# Side-chain substitutions in a minibinder against a Methanoregula response regulator

The target is a response regulator receiver protein from Methanoregula.

Target sequence: MTRILIVDDDADILELLRLEFEDDPGCSADCVTDPARALELARTSRYDAIITDWRMPEMTGGEFVRALRKQGCRSYIIIYSGMDPDQEMFQTLETDADQYILRRGNPDREFGELKEGIRALPLHPASTVP

Starting binder sequence: SAKERRLGEEFWFLLRLFVRIVREGGLSPEEAERLIEEFKEPFKELLGDDGEELYERFKKYARRVIELRAKRAQ

Predicted complex (target, then binder):
């Protein structure tokens, strides 16, 4: 069972992602709108992958990803955002996050890319080894 | 580009609106399918010349949402 944590302040985005990932019986998804709640969940549970938005009101995606790694989280981290990458996001991708997927109004392609990244996890030892 | 970003934002706005109406209205799959046709005009009005292609993409994905929701209702 692949366990996924999804963080995005837009509850409608979360509903779509939950539907997509839970259609696969090998996957389960926990969805939260609040990055502080997500940090708590990631501290008390093991997730194989974390999908996060980049711009969130209380805590930016960069702050969230950095906090995840600081508390010992070793999950595969995908940034899924409508924001074009800036210098901070590139730096985050160099050190703490593993993948970036641009949200541009093509859910079939974008969700397919998310699923492809998740399905490759057994081939990416750093994400699956504590 | 700025245009691609705006088109994506409007696409997501309309898709989210569709999902919300289906959920909050408790629409059956048949009712939700009929709602898809009502979104043709909003896509044209908000997205102009690009509206036709994006509406077709919207229809394809909206039908998938209906299917996924129906499976979960089992």
């Amino acid at each position: 069972m692949t366990r996924i944590l999804i963080v995005d302040d837009d509850a409608d985005i979360l509903e779509l992602l939950r539907l997509e990932f839970e259609d696969d019986p090998g996957c389960s998804a926990d969805c939260v709108t609040d990055p502080a709640r997500a940090l708590e969940l990631a501290r008390t549970s093991r997730y194989d992958a974390i999908i996060t938005d980049w711009r969130m009101p209380e805590m930016t995606g960069g702050e969230f990803v950095r906090a995840l790694r600081k508390q010992g989280c070793r999950s595969y981290i995908i940034i899924y955002s409508g924001m074009d990458p800036d210098q901070e996001m590139f730096q985050t991708l160099e050190t703490d996050a593993d993948q970036y997927i641009l949200r541009r109004g093509n859910p079939d392609r974008e969700f397919g890319e998310l699923k492809e990244g998740i399905r490759a996890l057994p081939l990416h030892p750093a994400s699956t080894v504590p | 580009s700025a245009k691609e970003r705006r088109l994506g934002e409007e696409f997501w706005f309309l898709l989210r609106l569709f999902v919300r109406i289906v959920r909050e209205g408790g629409l059956s799959p048949e009712e939700a399918e009929r709602l898809i046709e009502e979104f043709k005009e909003p896509f044209k009005e908000l997205l102009g010349d690009d509206g036709e292609e994006l509406y077709e993409r919207f229809k394809k994905y909206a039908r998938r949402v209906i299917e996924l929701r129906a499976k979960r209702a089992q």

All structures and outcomes here come from prediction, and none reflects a measured affinity.

## Trial 1: Leu15→Tyr

Leu15→Tyr ranks far worse than the starting design. In the binder's first helix, Leu15 rests against the target's Leu16, pairing two aliphatic side chains. With tyrosine, the prediction finds no reliable placement for the binder, so the new contacts cannot be read. The larger ring and its polar hydroxyl may be hard to accommodate here. The starting design remains the parent, the best design so far and the basis for the next trial.

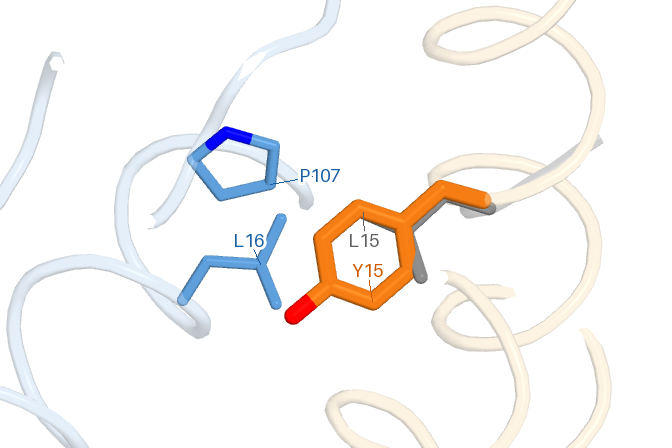
Leu15→Tyr near the target's Leu16 and Pro107, with the old side chain in gray, the new one in orange and target residues in blue. The close-ups each come from a single predicted structure, whose polar contacts are dashed; only those that persist from model to model count as bonds in the text.

## Trial 2: Glu4→Tyr

Glu4→Tyr ranks level with the parent. Near the start of helix 1, the glutamate only grazes the target's Arg104, and tyrosine does the same. Exchanging a charge for an aromatic ring probably matters little when neither engages the target. Glu4 stays.

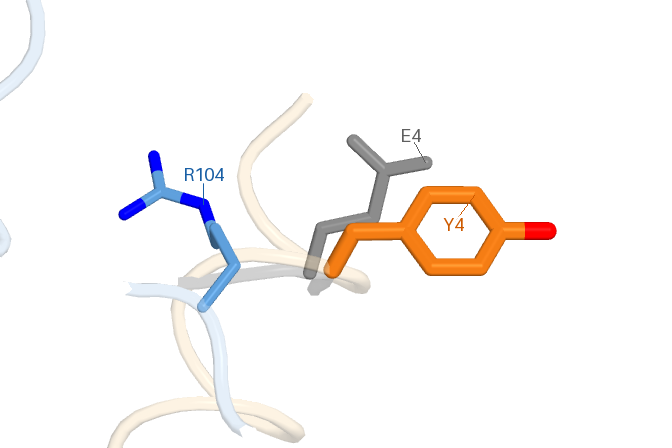
Glu4→Tyr beside the target's Arg104.

## Trial 3: Tyr61→Gln

The predicted effect of Tyr61→Gln is positive. In helix 3, the tyrosine hydrogen-bonds to the target's Glu20 and lies against that residue, Pro107 and Phe111. Glutamine retains only the Pro107 contact, but the binder gains elsewhere: its Val19 meets the target's Asp12 and Glu15, and its Lys60 reaches the target's Asp108.

One reading is that the slimmer polar side chain lets both helices settle more comfortably, so a residue's own contacts can be a poor guide to its worth. Gln61 is carried forward in the new parent.

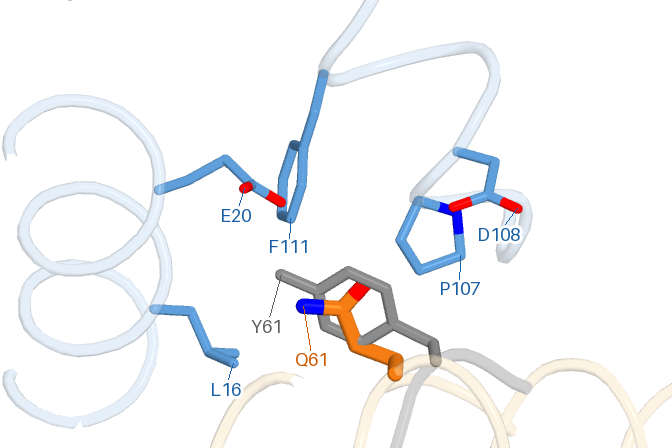
Tyr61→Gln among the target's Leu16, Glu20, Pro107, Asp108 and Phe111.

## Trial 4: Arg57→Lys

Arg57→Lys scores below the parent. From helix 3, the arginine donates a hydrogen bond to the backbone of the target's Gly105 and leans on Asn106. Lysine hardly reaches either loop residue. Since both side chains are positive, the loss probably reflects the reach and hydrogen-bonding geometry of arginine's guanidinium group. Arg57 is retained.

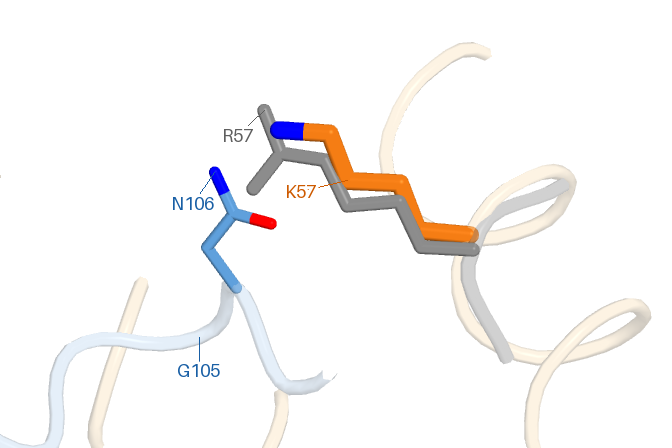
Arg57→Lys next to the target's Gly105 and Asn106.

## Trial 5: Phe11→Gln

Phe11→Gln has a large negative predicted effect. The helix 1 phenylalanine covers the target's Gly105 and Pro107, whereas glutamine contacts only Gly105. The binder's Leu15 now touches Pro107, but its Arg5 and Lys60 lose their contacts with the target's Arg104 and Asp108, respectively.

Glycine's exposed backbone and proline's ring make a good resting surface for a flat aromatic group, which a flexible amide seems unable to replace. The parent keeps Phe11.

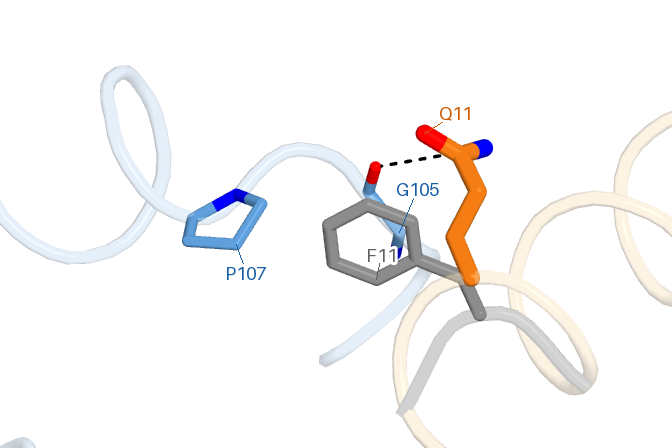
Phe11→Gln over the target's Gly105 and Pro107.

## Trial 6: Gln61→Ile

With Gln61→Ile, the design ranks worse. Both side chains touch the target's Pro107, so the local contacts do not explain the difference. Elsewhere, the binder's Trp12 leaves the target's Gly105, and the binder's Arg23 loses its salt bridge to the target's Glu15.

Glutamine has now outranked both tyrosine and isoleucine. This suggests that the site, close to the target's acidic Glu20, suits a flexible polar group better than a bulky ring or a branched hydrocarbon. Gln61 stays.

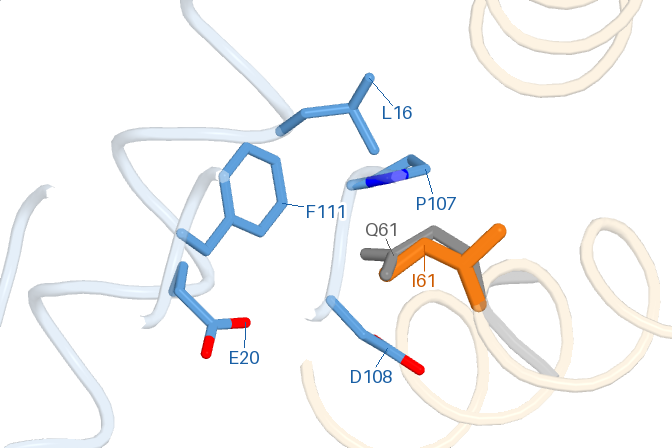
Gln61→Ile with the target's Leu16, Glu20, Pro107, Asp108 and Phe111.

## Trial 7: Arg23→Glu

Arg23→Glu scores far below the parent. The helix 1 arginine forms salt bridges with the target's Asp12 and Glu15. Glutamate removes them and places a negative charge close to Glu15. The binder's Arg72 picks up a bridge to Glu15, but its Val19 and Lys60 lose the contacts gained in trial 3.

Charge reversal beside an acidic patch likely costs twice, by removing attraction and adding repulsion, though this trial cannot separate the two. Arg23 is kept.

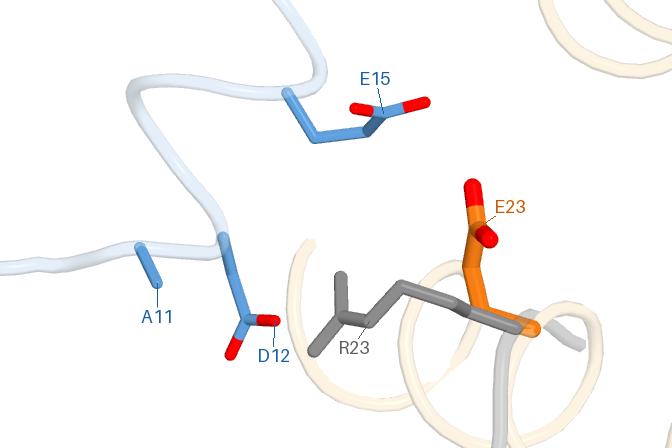
Arg23→Glu facing the target's Ala11, Asp12 and Glu15.

## Trial 8: Arg64→Gln

The predicted effect of Arg64→Gln is strongly negative. In helix 3, Arg64 lies along the target's Glu20 and forms salt bridges with Glu20 and Asp23. The shorter, neutral glutamine merely brushes Glu20. The substitution also removes a positive charge from beside the target's Lys115, but any relief appears small next to the lost bridges. The parent is unchanged.

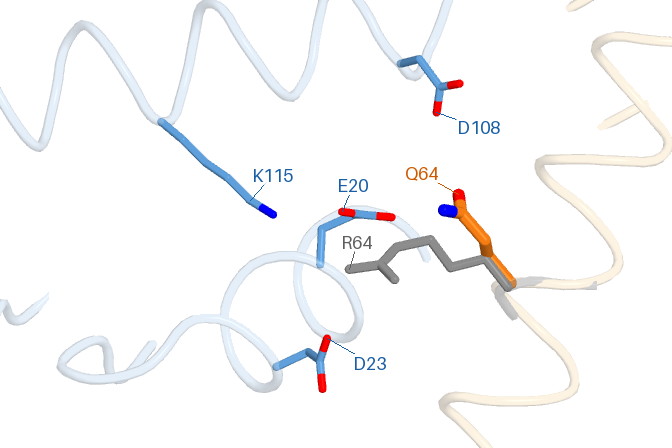
Arg64→Gln near the target's Glu20, Asp23, Asp108 and Lys115.

## Trial 9: Gly8→Glu

Gly8→Glu leaves the ranking essentially unchanged. The helix 1 glycine has only marginal contact with the target's Arg104 and Gly105, while glutamate lies against Arg104 and forms a salt bridge with it. Meanwhile, the binder's Arg5, Trp12 and Arg23 lose interactions with the target's Arg104, Gly105 and Glu15, respectively.

The gains and losses may cancel, or the new bridge may be worth little in competition with water. Gly8 remains.

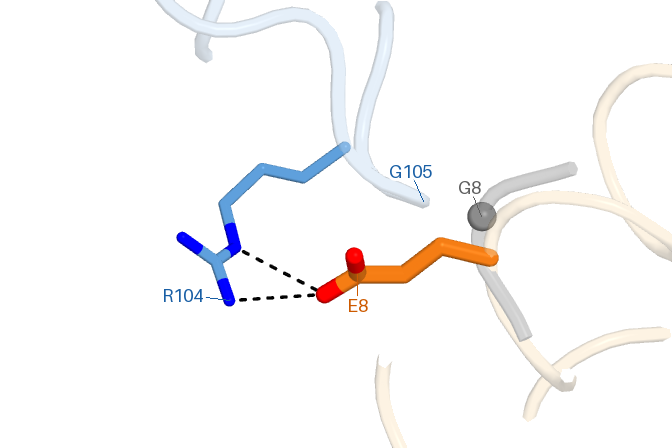
Gly8→Glu beside the target's Arg104 and Gly105.

## Trial 10: Trp12→Tyr

Trp12→Tyr scores above the parent. From helix 1, tryptophan spreads across the target's Ile13, Leu16, Arg103, Gly105, Pro107 and Phe111. Tyrosine keeps the Arg103 and Gly105 contacts, adds Glu110, and hydrogen-bonds to the target's Tyr80 and Glu110. The binder's Gln61 also gains a hydrogen bond to the target's Glu20.

The design thus gives up hydrophobic contact for more directional interactions. Plausibly, tyrosine's hydroxyl satisfies polar groups that the indole does not engage, while its ring still lies against the loop. Tyr12 joins Gln61 in the new parent.

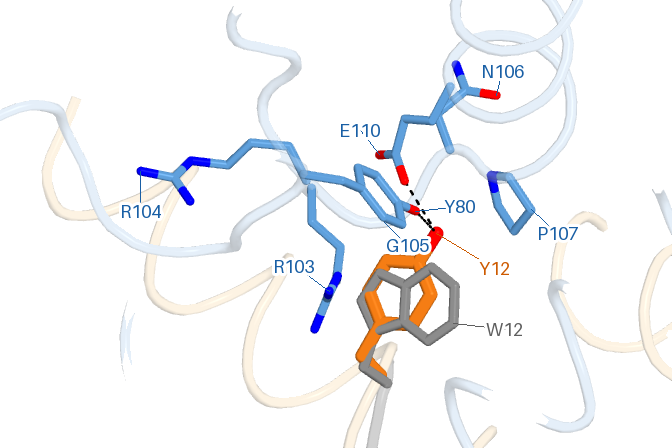
Trp12→Tyr among the target's Tyr80, Arg103, Gly105, Pro107 and Glu110.

## Trial 11: Arg5→Lys

Arg5→Lys ranks about the same as the parent. Early in helix 1, Arg5 bridges to the target's Asp84 while resting against the like-charged Arg104. Lysine still touches Arg104 but shows neither the bridge nor the close approach of charges. These changes may offset each other, or both may be minor. Arg5 stays.

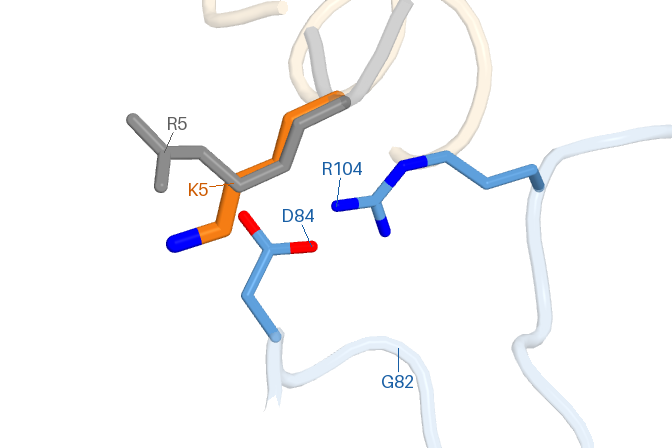
Arg5→Lys near the target's Gly82, Asp84 and Arg104.

## Trial 12: Glu4→Ala

The predicted effect of Glu4→Ala is negligible. Like glutamate and tyrosine, alanine only skims the target's Arg104, suggesting that this position is indifferent to size and charge. The bridge from the binder's Arg5 to the target's Asp84 disappears, again without an evident cost. The substitution is not carried forward.

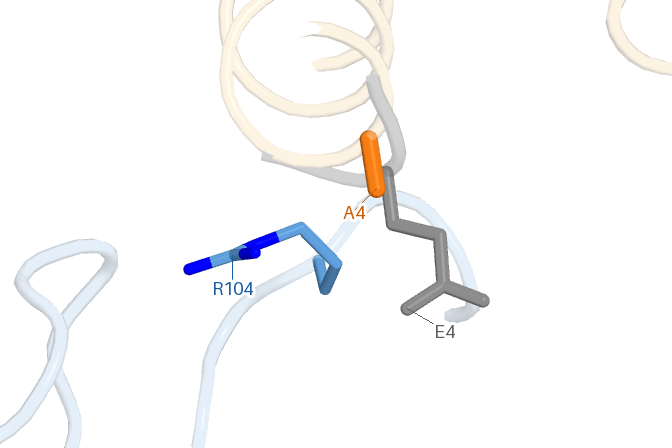
Glu4→Ala beside the target's Arg104.

## Trial 13: Arg64→Gln

Made in the parent that now carries Tyr12, Arg64→Gln again ranks far worse. The salt bridges to the target's Glu20 and Asp23 vanish, leaving only faint contact with Glu20 and Asp108. The binder's Gln61 also loses its hydrogen bond to Glu20. A large loss in both backgrounds strengthens the inference that this acidic pair calls for a long, positive side chain. Arg64 is retained.

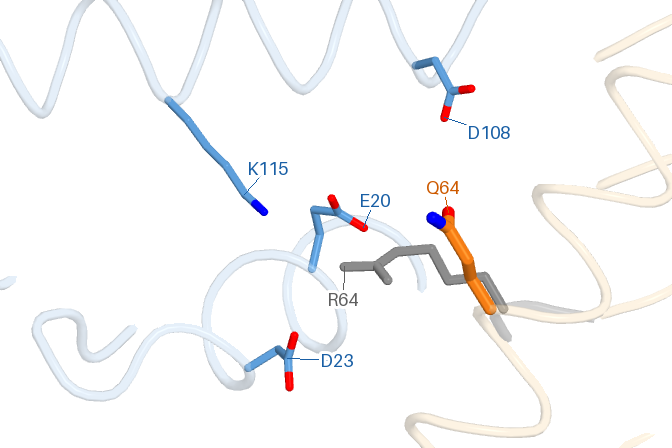
Arg64→Gln with the target's Glu20, Asp23, Asp108 and Lys115.

## Trial 14: Glu10→Asp

Glu10→Asp scores level with the parent. Although position 10 belongs to helix 1, neither side chain makes lasting contact with the target. Shortening it while preserving its charge gives the interface little to respond to, and Glu10 stays.

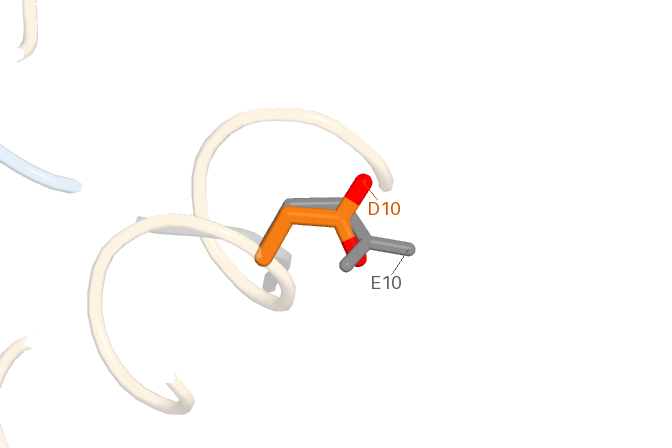
Glu10→Asp, with no target residue close enough to be drawn.

## Trial 15: Leu68→Met

Leu68→Met has a negative predicted effect. In helix 3, leucine nestles against the target's Leu19, Glu20 and Asp23. Methionine keeps Leu19 and Asp23 but trades Glu20 for Glu22, and the hydrogen bond from the binder's Gln61 to the target's Glu20 is lost.

Both residues are hydrophobic, so shape is the likelier cause: compact, branched leucine may fit around Glu20 better than the longer, more flexible methionine. The parent keeps Leu68.

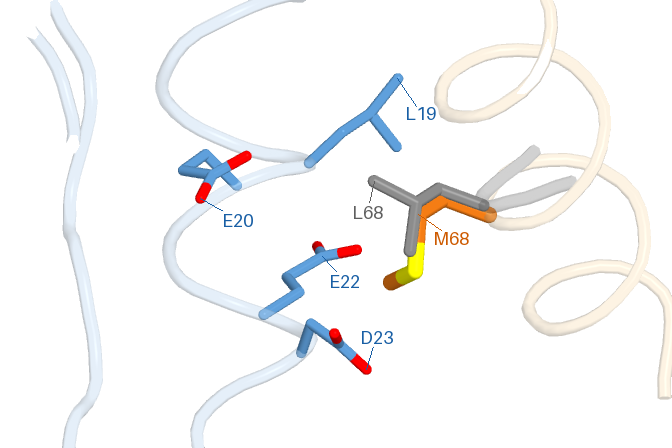
Leu68→Met against the target's Leu19, Glu20, Glu22 and Asp23.

## Trial 16: Glu41→Ala

Glu41→Ala makes no appreciable difference to the ranking. This helix 2 position has no persistent contact with the target before or after. The binder's Arg5 once more loses its bridge to the target's Asp84, which hints that the bridge is loosely held. Glu41 remains.

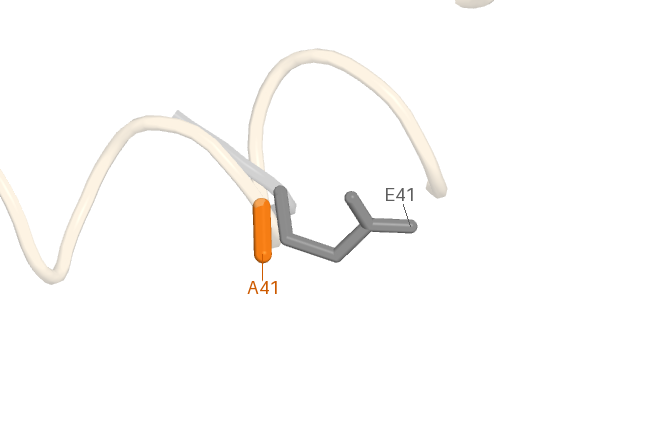
Glu41→Ala, with no target residue near enough to show.

## Trial 17: Ala32→Ser

Ala32→Ser ranks alongside the parent. Neither alanine nor serine engages the target steadily from this site in helix 2, so the added hydroxyl has no partner across the interface. Ala32 is kept.

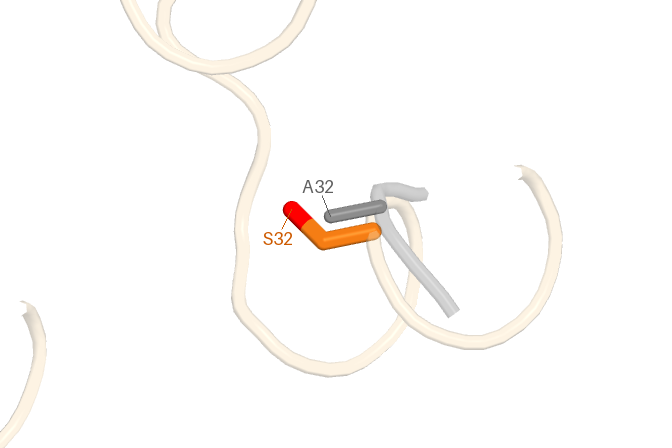
Ala32→Ser, with no target residue within drawing range.

## The final design

The best design carries Trp12→Tyr/Tyr61→Gln. It ranks better than the starting design, and its interface is predicted with confidence.

Final binder sequence: SAKERRLGEEFYFLLRLFVRIVREGGLSPEEAERLIEEFKEPFKELLGDDGEELYERFKKQARRVIELRAKRAQ

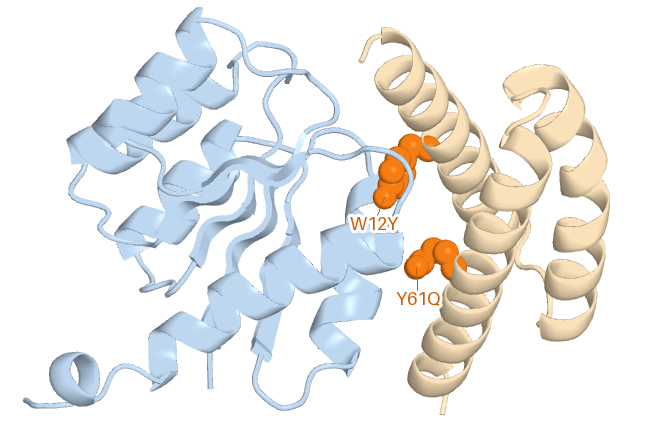
The whole final complex, with the target in pale blue, the binder in pale orange and the substituted side chains, Tyr12 and Gln61, as orange spheres.

## What this target wants from a binder

The predictions favor a binder whose first and third helices meet the target's acidic helix with positive charges. Arg64, paired with the target's Glu20 and Asp23, and Arg23, paired with Asp12, have the strongest support. The binder's Arg16, Arg20, Lys60, Arg69, Lys71 and Arg72 also form modelled salt bridges, but their importance is untested.

Along the target's stretch from Arg103 to Phe111, the predictions favor specific shapes and hydrogen bonds. The binder does best with phenylalanine at 11 over Gly105 and Pro107, tyrosine at 12 reaching Tyr80 and Glu110, and arginine at 57 bonding to the Gly105 backbone. At 61, glutamine offers a flexible polar group between the target's Pro107 and Glu20. Leucine is preferred at binder positions 15 and 68, against the target's Leu16 and Leu19, respectively.

The predictions argue most strongly against reversing the charge at binder position 23, neutralizing 64, replacing the ring at 11 with an amide, or putting a bulky tyrosine at 15. Even conservative exchanges, lysine at 57 and methionine at 68, rank worse. Binder positions 4, 5, 8, 10, 32 and 41 tolerate the substitutions tried, with no predicted gain.